Reading a Binder for the SLAP Domain One Mutation at a Time

The target is a SLAP domain-containing protein from Oceanobacillus, possibly one domain of a longer chain.

Target sequence: MQQLVFQSAWDKQIAPNDREKIIKLFNSSKDDLHTEITFLPIKQAFNHEHALLVTVLIHNFTDIDFPIENLQLSYYETNHPVAEHSFSFPGLTVTANTSMPWTFIFPHSSWLSEPLLQDGELIIIN

Starting binder, 65 residues: MKDYEEISLKIEYGGKTVKATATAYDKVKKEFKTITLIFANKGLTEEQARSYAFFFKIQILIQER

This is the structural model for those sequences.
């Protein structure tokens, strides 16, 4: 059975209303017909320094633990890439049959085009 | 307990985007931290835009520390 887990710092610091919204998103999506690692969009923004912030609910629908090591991600909008970056978070693992929210930050140097912040999705490209 | 306190928010609605300037007090570093964010204007109320902006401000604080 799929479980929702918050990384420890997330668990301590997230506002109650945001926690509740993520719990609702998990419950509405945990039974989707998936057999892989998926990224369900939650929020996106960029800051004044042109860092693109992409928050997703990571679903690990596999029976295999998924460590976040050398994970190459593409943030794309309407089937064209906007940013591509490699992420490693030592000690961060999305265990088998577990969903976890996380924010991926794409530095300006990783941008391939200007974000429109419309229908953006994350995919694994490695 | 929380490592931050929400201090202020300034919201500027544009046509397709919202620009939000959020200030929080970082209780660990004992200093005020401000960030300016741009995100999509999906018909958000002022309260929803506040929640959206402080969500990211908090995420930056906890994932960088």
């Amino acid at each position: 059975m799929q479980q929702l887990v918050f990384q420890s710092a997330w668990d301590k610091q997230i506002a109650p209303n945001d926690r509740e919204k993520i719990i609702k998103l998990f419950n509405s999506s945990k039974d989707d017909l998936h057999t892989e690692i998926t990224f369900l969009p939650i929020k996106q923004a960029f800051n004044h320094e042109h860092a693109l912030l992409v928050t997703v609910l990571i679903h690990n629908f596999t029976d295999i633990d998924f460590p976040i090591e050398n994970l190459q991600l593409s943030y794309y909008e309407t089937n064209h890439p906007v940013a591509e970056h490699s992420f490693s978070f030592p000690g961060l693992t999305v265990t088998a049959n577990t969903s976890m929210p996380w924010t991926f930050i794409f530095p300006h140097s990783s941008w391939l085009s200007e974000p429109l912040l419309q229908d953006g999705e994350l995919i694994i490209i490695n | 307990m929380k490592d931050y306190e929400e201090i202020s928010l300034k919201i500027e609605y544009g046509g397709k985007t919202v620009k939000a300037t959020a200030t929080a007090y970082d209780k660990v570093k004992k200093e005020f931290k401000t960030i300016t964010l741009i995100f999509a204007n999906k018909g958000l109320t002022e309260e929803q835009a506040r929640s959206y902006a402080f969500f990211f401000k908090i995420q930056i604080l906890i994932q960088e520390r």

Every complex here is a computer model, and every verdict on binding is a prediction drawn from such models, not a laboratory measurement.

1. Problem: The first template is the starting design. A candidate carries M1E + Y4F + Y52F + F56L. In the template, M1 grazes the target's Q13, and the side chain of Y4, on the first strand, hydrogen-bonds to the backbone of Q13. On the helix, Y52 packs against the target's K43 and hydrogen-bonds to the backbone of Q44, while F56 covers K43, Q44, A45 and L53. If you tried these four mutations in the binder, what outcome for binding would you anticipate?
Solution: A decline, by prediction, and the template stays as it was. F52 still packs on K43 but loses the bond to Q44, F4 only brushes Q13, and L56 keeps K43 alone. Phenylalanine lacks tyrosine's hydroxyl, so lost hydrogen bonds probably contribute, though the four changes can't be separated.

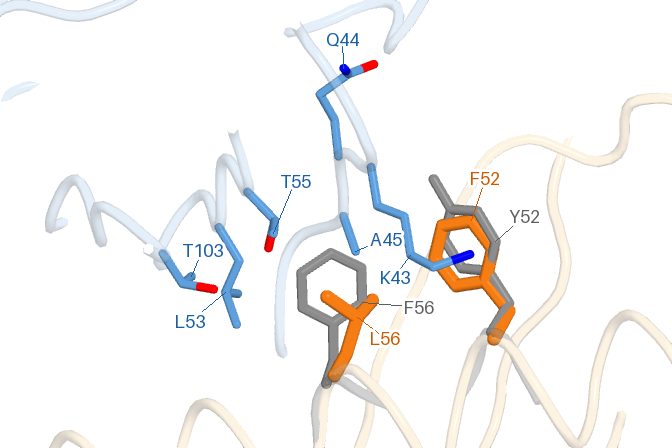
Close-up of Y52F and F56L near the target's K43, Q44, A45 and L53, with the old side chains in gray, the new ones in orange and the target's residues in blue. Dashes in these pictures mark polar contacts in a single prediction; the text goes by what most predictions agree on, which may be fewer bonds.

2. Problem: The next candidate has K16N + A40G + F55Y + Q59E. K16, in a loop, has no steady contact, and A40, on the third strand, lightly meets the target's L117. On the helix, F55 packs against W10, D18, K43 and T55 of the target, and Q59 packs on W10 and hydrogen-bonds to it. Would this variant outcompete the template for the target?
Solution: No, plausibly it would lose, and by a wide margin. Y55 keeps W10 and K43 but drops D18 and T55. E59 leaves W10 for L53. Trading a neutral amide for a negative charge beside greasy L53 may be part of the trouble, but the mutations came as a group.

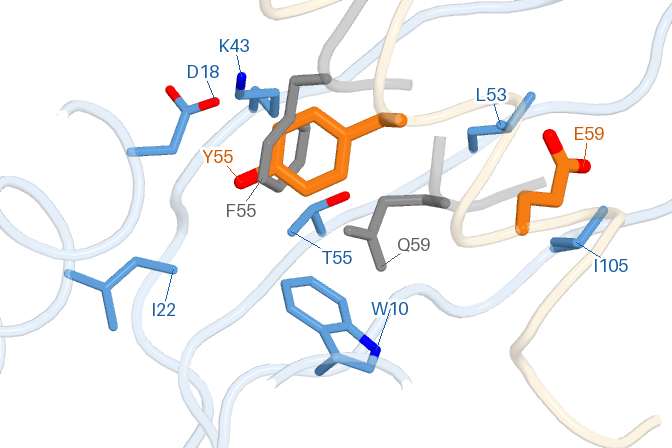
Close-up of F55Y and Q59E near the target's W10, D18, K43, L53 and T55.

3. Problem: Now take L37V + F39Y + Q59Y + I62L. On the third strand, L37 packs on the target's N47 and F39 on its A45. On the helix, Q59 holds W10 by packing and a hydrogen bond, and I62 packs on A9, W10 and Q13. Is this set likely to be harmful to binding?
Solution: Yes, likely very harmful. Y39 still sits on A45, but V37 touches its neighbors only lightly, Y59 moves to the target's I14, and L62 keeps A9 and Q13 without W10. The binder's grip on W10 is weaker at two positions, which may explain much of the predicted loss.

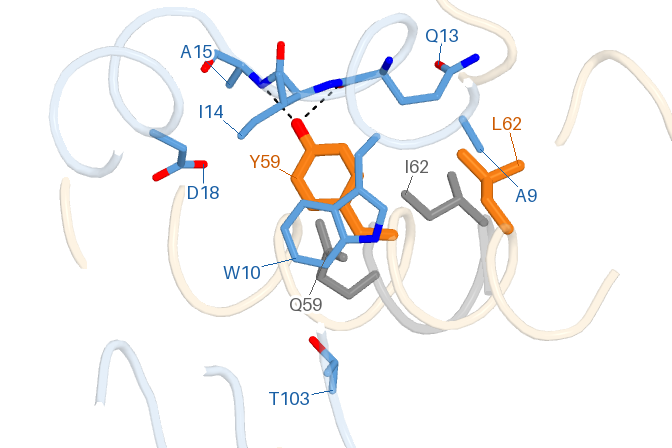
Close-up of Q59Y and I62L near the target's A9, W10, Q13 and I14.

4. Problem: Here is a single mutation, Q63H, near the end of the helix. Q63 hydrogen-bonds to the target's W10 and to the backbone of T103, and packs on W102 and T103. If it isn't too much trouble, could you say whether Q63H is likely to hurt the interaction with the target?
Solution: No, it should actually help, according to the prediction, so H63 joins the template. It keeps the bond to the T103 backbone and packs on F89, W102 and I105, while nearby Q59 now bonds to T103 instead of W10. A plausible reason is that histidine's aromatic ring suits these largely nonpolar neighbors better than a flexible amide does.

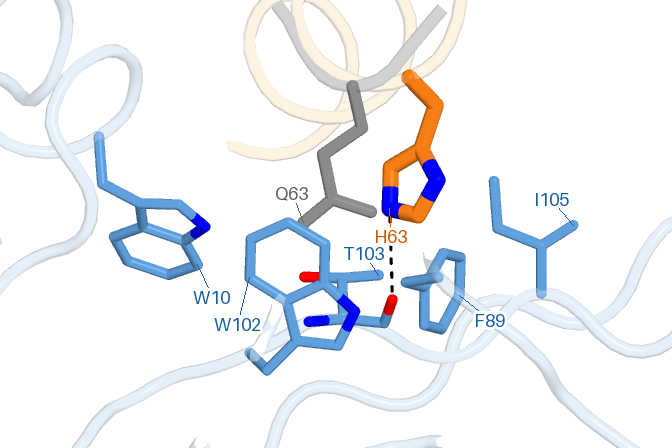
Close-up of Q63H near the target's W10, F89, W102, T103 and I105.

5. Problem: This candidate combines A40I + S51N + F55P. A40 lightly meets the target's L117, S51 at the start of the helix grazes D18, and F55 packs on W10, D18, K43 and T55. If you tried all three in the binder, what outcome for binding would you anticipate?
Solution: A steep decline. The model can't settle on a trustworthy placement for the complex, so there are no new contacts to read. Proline fits poorly inside a helix, and it also removes the aromatic ring at 55. Either effect could matter, and the other two mutations aren't cleared. The template is unchanged.

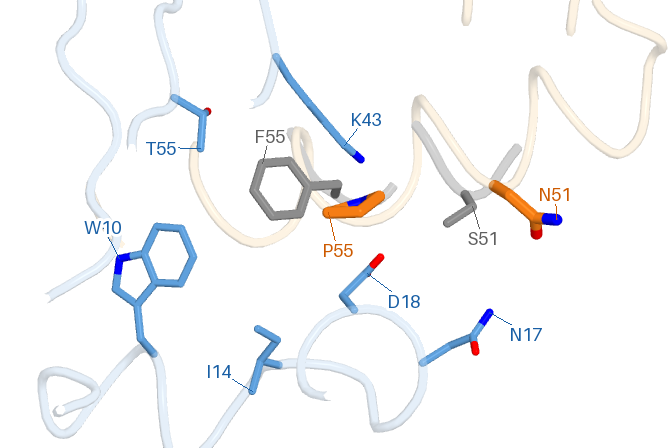
Close-up of S51N and F55P near the target's W10, D18, K43 and T55.

6. Problem: Consider M1L + T36I + Q48E + Y52E. M1 now grazes the target's K12, T36 on the third strand packs on H48, and Q48 on the helix has no steady contact. Y52 packs on K43 and hydrogen-bonds to the backbone of Q44. Would this variant outcompete the template for the target?
Solution: Yes, plausibly it would, and all four mutations are carried forward. I36 packs on H48 and pairs with it through backbone hydrogen bonds, while E52 forms a salt bridge with K43. L1 grazes Q13, and E48 still touches nothing steadily. Opposite charges at 52 and K43 are a reasonable partial explanation, but the gain belongs to the group.

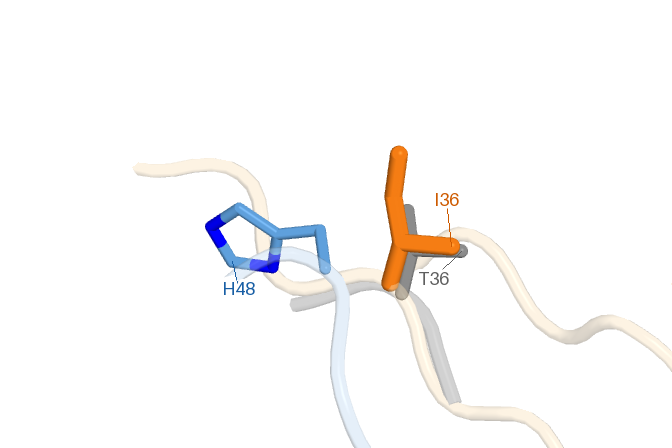
Close-up of T36I near the target's H48.

7. Problem: Next comes I11L + T17L + I58N. I11 and T17, on the first two strands, have no steady contact with the target. I58, on the helix, packs on Q13. Is this set likely to be harmful to binding?
Solution: No, likely neutral, and the template stays. N58 only grazes Q13, and L17 lightly meets L116 and L117. Elsewhere, I62 swaps W10 for Q13, I60 gains N47, and H63 loses W102. These small gains and losses may roughly cancel.

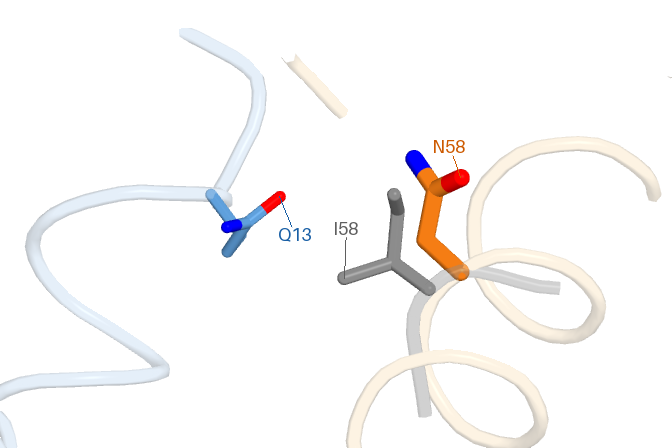
Close-up of I58N near the target's Q13.

8. Problem: A candidate carries L1K + E52Y + F56Y + I62F, which returns position 52 to its starting residue. L1 grazes the target's Q13, E52 has its salt bridge with K43, F56 covers K43, Q44, A45 and L53, and I62 packs on A9 and W10. If it isn't too much trouble, could you say whether this set is likely to hurt the interaction with the target?
Solution: Yes, it likely hurts it badly, so the template is kept. Y56 actually gains hydrogen bonds, to T55 and to the backbones of K43, Q44 and L53, and Y52 bonds to the Q44 backbone again. But F62 barely reaches A9, and H63 loses F89 and W102. The larger ring at 62 may fit poorly, though the contacts don't fully account for so large a drop.

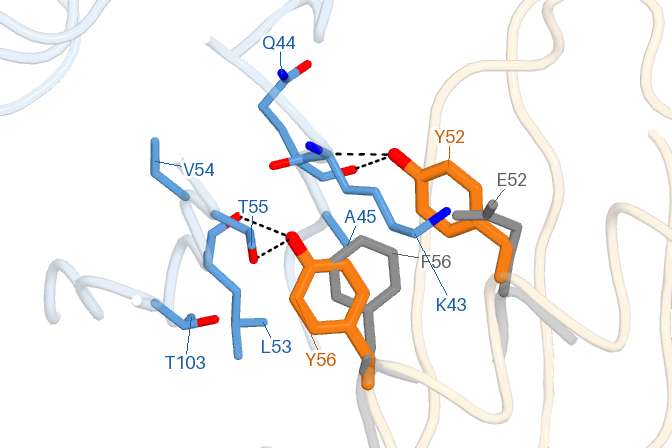
Close-up of E52Y and F56Y near the target's K43, Q44, A45, L53 and T55.

9. Problem: Now a single mutation on the third strand, L37Y. L37 makes only light contact with the target's F46 and N47. If you tried L37Y in the binder, what outcome for binding would you anticipate?
Solution: Essentially no change is predicted, and L37 stays. Y37 packs more firmly on N47, yet this brings no visible benefit. The position seems to tolerate a bulky aromatic without needing one.

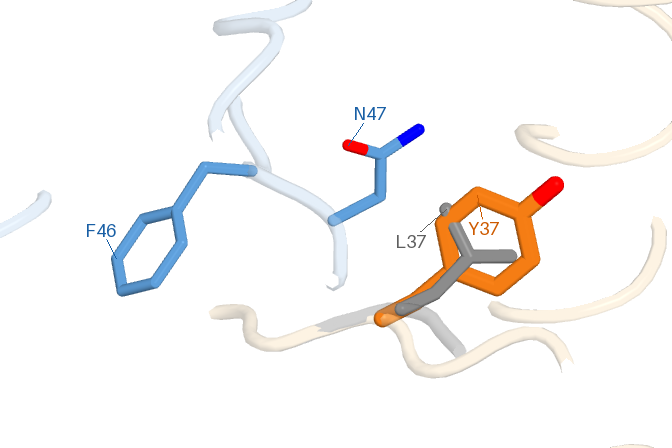
Close-up of L37Y near the target's F46 and N47.

10. Problem: This candidate has I36L + F56Q + Q59E. I36 packs on and backbone-pairs with the target's H48. F56 covers K43, Q44, A45 and L53, and Q59 packs on W10 and T103 with a hydrogen bond to T103. Would this variant outcompete the template for the target?
Solution: No, plausibly it would lose heavily. The model finds no reliable arrangement, so the new contacts are unknown. Glutamine at 56 gives up an aromatic ring, and glutamate at 59 adds a negative charge. Either could contribute, but neither is isolated here. The template doesn't change.

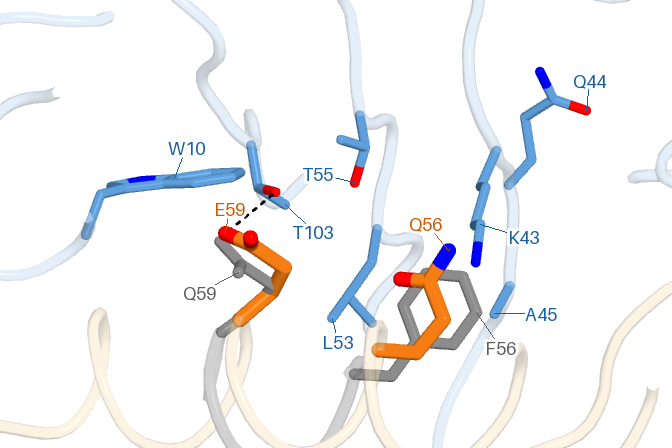
Close-up of F56Q and Q59E near the target's W10, K43, Q44, A45, L53 and T103.

11. Problem: Try K33R alone, at the start of the third strand. K33 has no steady contact with the target. Is K33R likely to be harmful to binding?
Solution: No, likely neutral, and K33 is retained. R33 makes no steady contact either. The positive charge is preserved at a place that doesn't meet the target, so an even result is unsurprising.

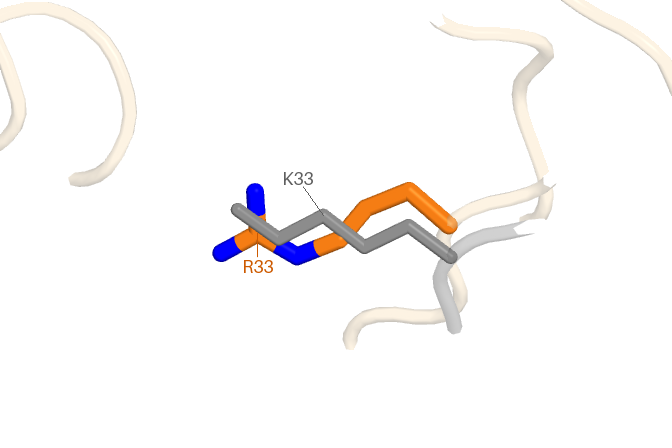
Close-up of K33R, with no target residue close enough to be drawn.

12. Problem: The next set is I36L + I38M + Q59V + I62R. I36 pairs with the target's H48, and I38, also on the third strand, packs on F46 and backbone-pairs with it. Q59 packs on W10 and T103 and bonds to T103, while I62 packs on A9 and W10. If it isn't too much trouble, could you say whether this set is likely to hurt the interaction with the target?
Solution: Yes, it likely hurts it, and none of the four is adopted. L36 and M38 keep their contacts. V59 loses W10 and its hydrogen bond, R62 trades A9 and W10 for a bond to Q13, and H63 loses its listed partners. Replacing nonpolar I62 with a charged residue beside W10 is a likely contributor, not a proven cause.

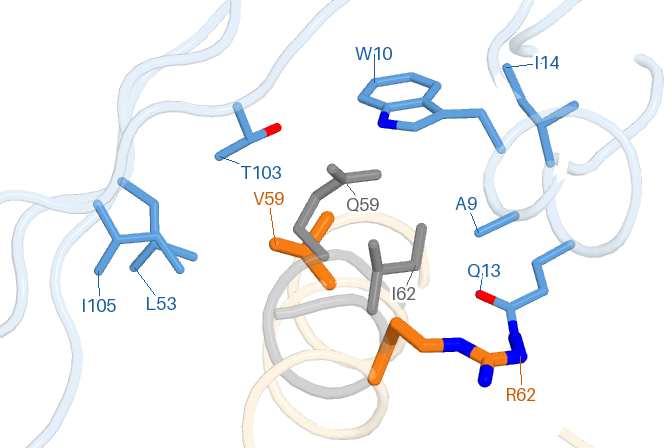
Close-up of Q59V and I62R near the target's A9, W10, Q13, L53 and T103.

13. Problem: Consider L1I + I36L + I38M. L1 grazes the target's Q13, I36 packs on and backbone-pairs with H48, and I38 does the same with F46. If you tried these three in the binder, what outcome for binding would you anticipate?
Solution: A decline, so the template stands. M38 keeps its contacts and I1 still only grazes the target, but L36 packs on H48 without the backbone hydrogen bonds. Losing that strand pairing may outweigh a few contacts gained elsewhere, including a bond from D3 to Q13.

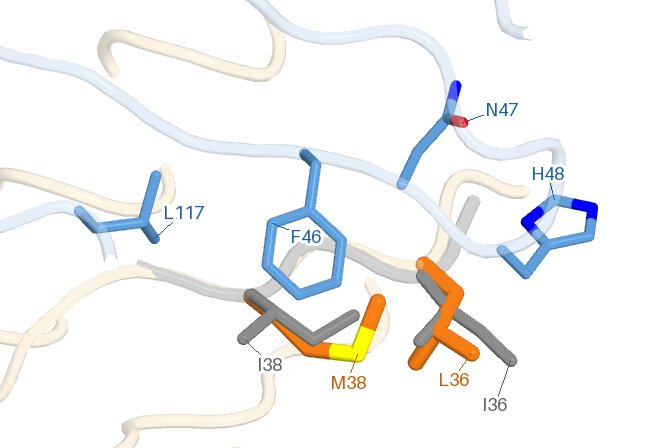
Close-up of I36L and I38M near the target's F46, N47 and H48.

14. Problem: Test E52V alone. E52, on the helix, packs on the target's K43 and forms a salt bridge with it. Would the E52V variant outcompete the template for the target?
Solution: Plausibly not; they look evenly matched, and E52 remains. V52 barely touches K43, and the salt bridge is gone. One inference is that this charge pair adds little to predicted binding on its own.

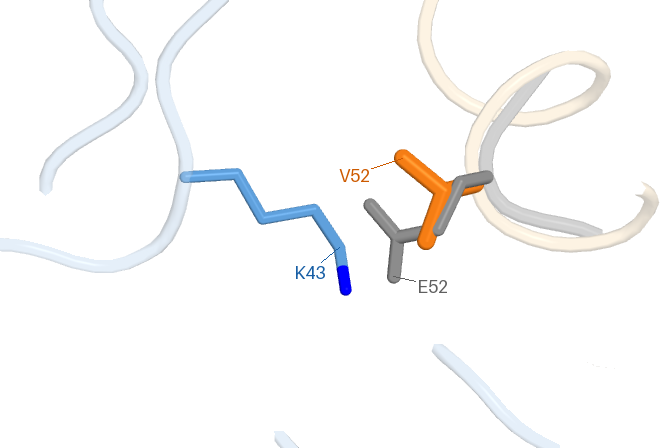
Close-up of E52V near the target's K43.

15. Problem: F55Q is a single mutation in the middle of the helix. F55 packs on the target's W10, D18, K43 and T55. Is F55Q likely to be harmful to binding?
Solution: Yes, likely very harmful, and F55 stays. The model no longer places the binder with any confidence, so no replacement contacts can be described. Because nothing else changed, the predicted collapse traces to this position. Glutamine is polar and has no ring, which probably makes it a poor partner for W10.

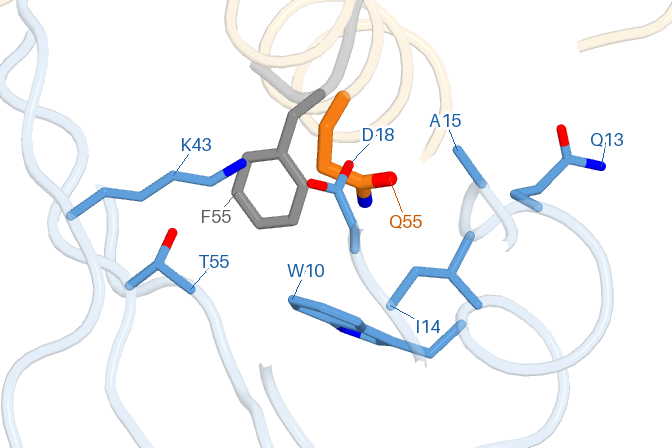
Close-up of F55Q near the target's W10, D18, K43 and T55.

16. Problem: This candidate joins I38T + F56H + I58N. I38 packs on and backbone-pairs with the target's F46, F56 covers K43, Q44, A45 and L53, and I58 packs on Q13. If it isn't too much trouble, could you say whether this set is likely to hurt the interaction with the target?
Solution: No, it should actually help, and all three mutations enter the template. T38 keeps both its packing and its pairing with F46. H56 holds K43, Q44 and A45 but lets go of L53, and N58 only grazes Q13. I60 gains N47, while I62 trades A9 and W10 for Q13. Since the contacts are not clearly richer, they don't explain the predicted gain.

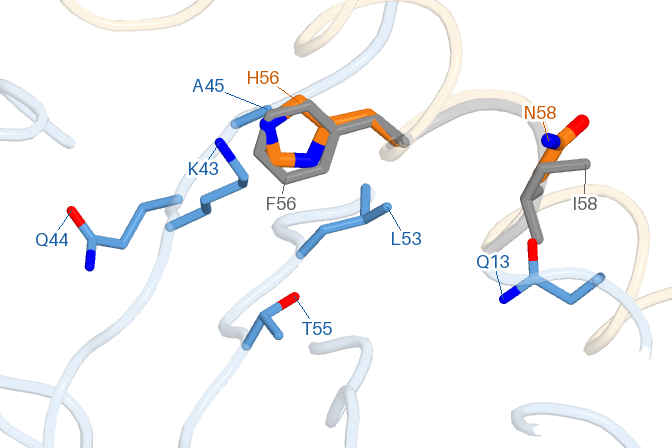
Close-up of F56H and I58N near the target's Q13, K43, Q44, A45 and L53.

17. Problem: Try A40E alone, at the end of the third strand. A40 lightly meets the target's L117. If you tried A40E in the binder, what outcome for binding would you anticipate?
Solution: Essentially no change, by prediction, and A40 is kept. E40 packs on Q118, and H63 regains W102. The added contacts appear to be worth little at this spot.

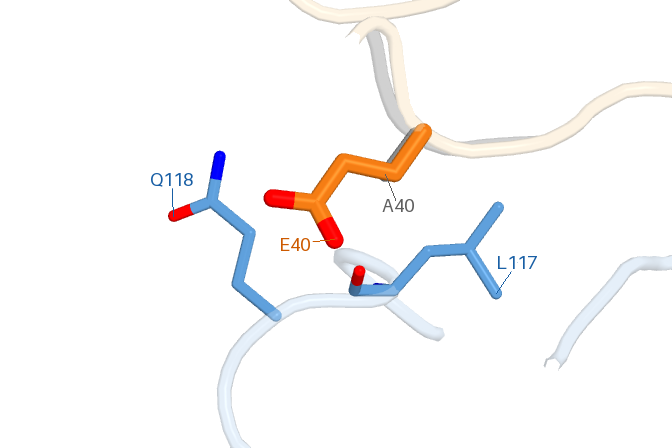
Close-up of A40E near the target's L117 and Q118.

18. Problem: The candidate is K16L + F39N + A40M. K16 grazes the target's Q118, F39 packs on A45, and A40 lightly meets L117. Would this variant outcompete the template for the target?
Solution: No, plausibly it would lose by a large margin, so the template is unchanged. The model gives no dependable placement, and the new contacts can't be read. Swapping aromatic F39 for small, polar asparagine is a reasonable suspect, but the three mutations were not separated.

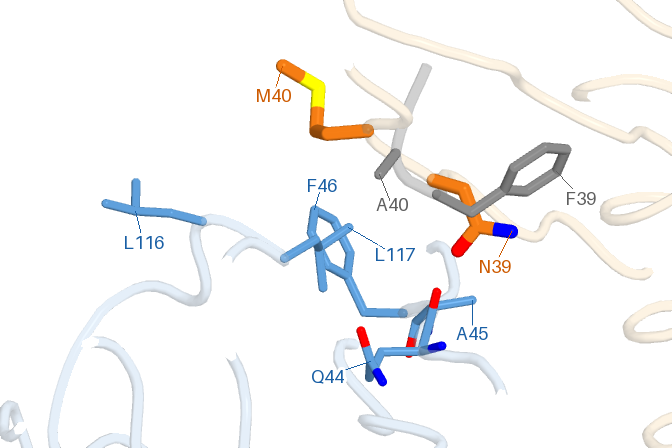
Close-up of F39N and A40M, laid onto the earlier design's pose, near the target's Q44, A45, F46 and L117.

The best design overall is therefore the template from candidate 16. It differs from the start by M1L, T36I, I38T, Q48E, Y52E, F56H, I58N and Q63H, and it is predicted to bind far better than the start.

Final binder: LKDYEEISLKIEYGGKTVKATATAYDKVKKEFKTIILTFANKGLTEEEARSEAFFHKNQILIHER

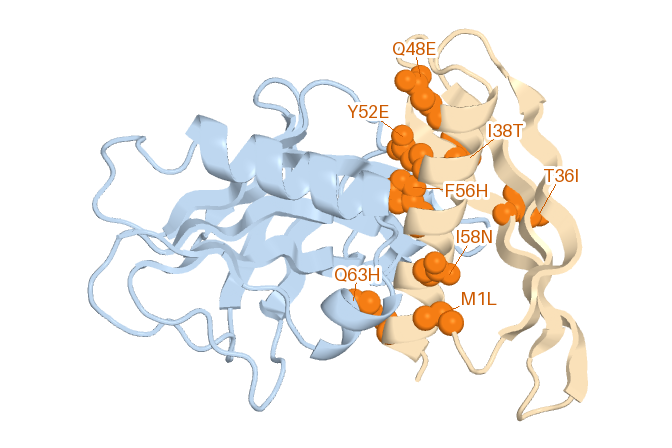
The whole final complex, with the target in pale blue, the binder in pale orange, and the side chains that differ from the start shown as orange spheres.

What this target wants from a binder

The predictions favor a helix and a strand working together. The clearest helix requirement is aromatic F55 against the target's W10, D18, K43 and T55: glutamine there fails on its own, and groups containing tyrosine or proline also fail. H63 is the clearest single gain, bonding to the T103 backbone and packing on nearby nonpolar residues.

Other preferences are less certain because the mutations traveled together. At 59, neutral glutamine is favored, since groups with glutamate, tyrosine or valine all lose. At 62, isoleucine is safer than leucine, phenylalanine or arginine. At 56, histidine appears in a winning group, and leucine, tyrosine and glutamine in losing ones.

On the third strand, the predictions favor backbone pairing with H48 and F46, with isoleucine at 36 and threonine at 38. Leucine at 36 and methionine at 38 appear only in losing groups. Keeping F39 against A45 also looks prudent.

Some places are forgiving. Position 33 accepts arginine, 37 accepts tyrosine, 40 accepts glutamate, and 52 accepts valine in place of glutamate, all with little predicted effect. The broad advice is to protect the aromatic and nonpolar contacts around W10, avoid proline within the helix, and not assume that an extra contact or hydrogen bond will improve predicted binding.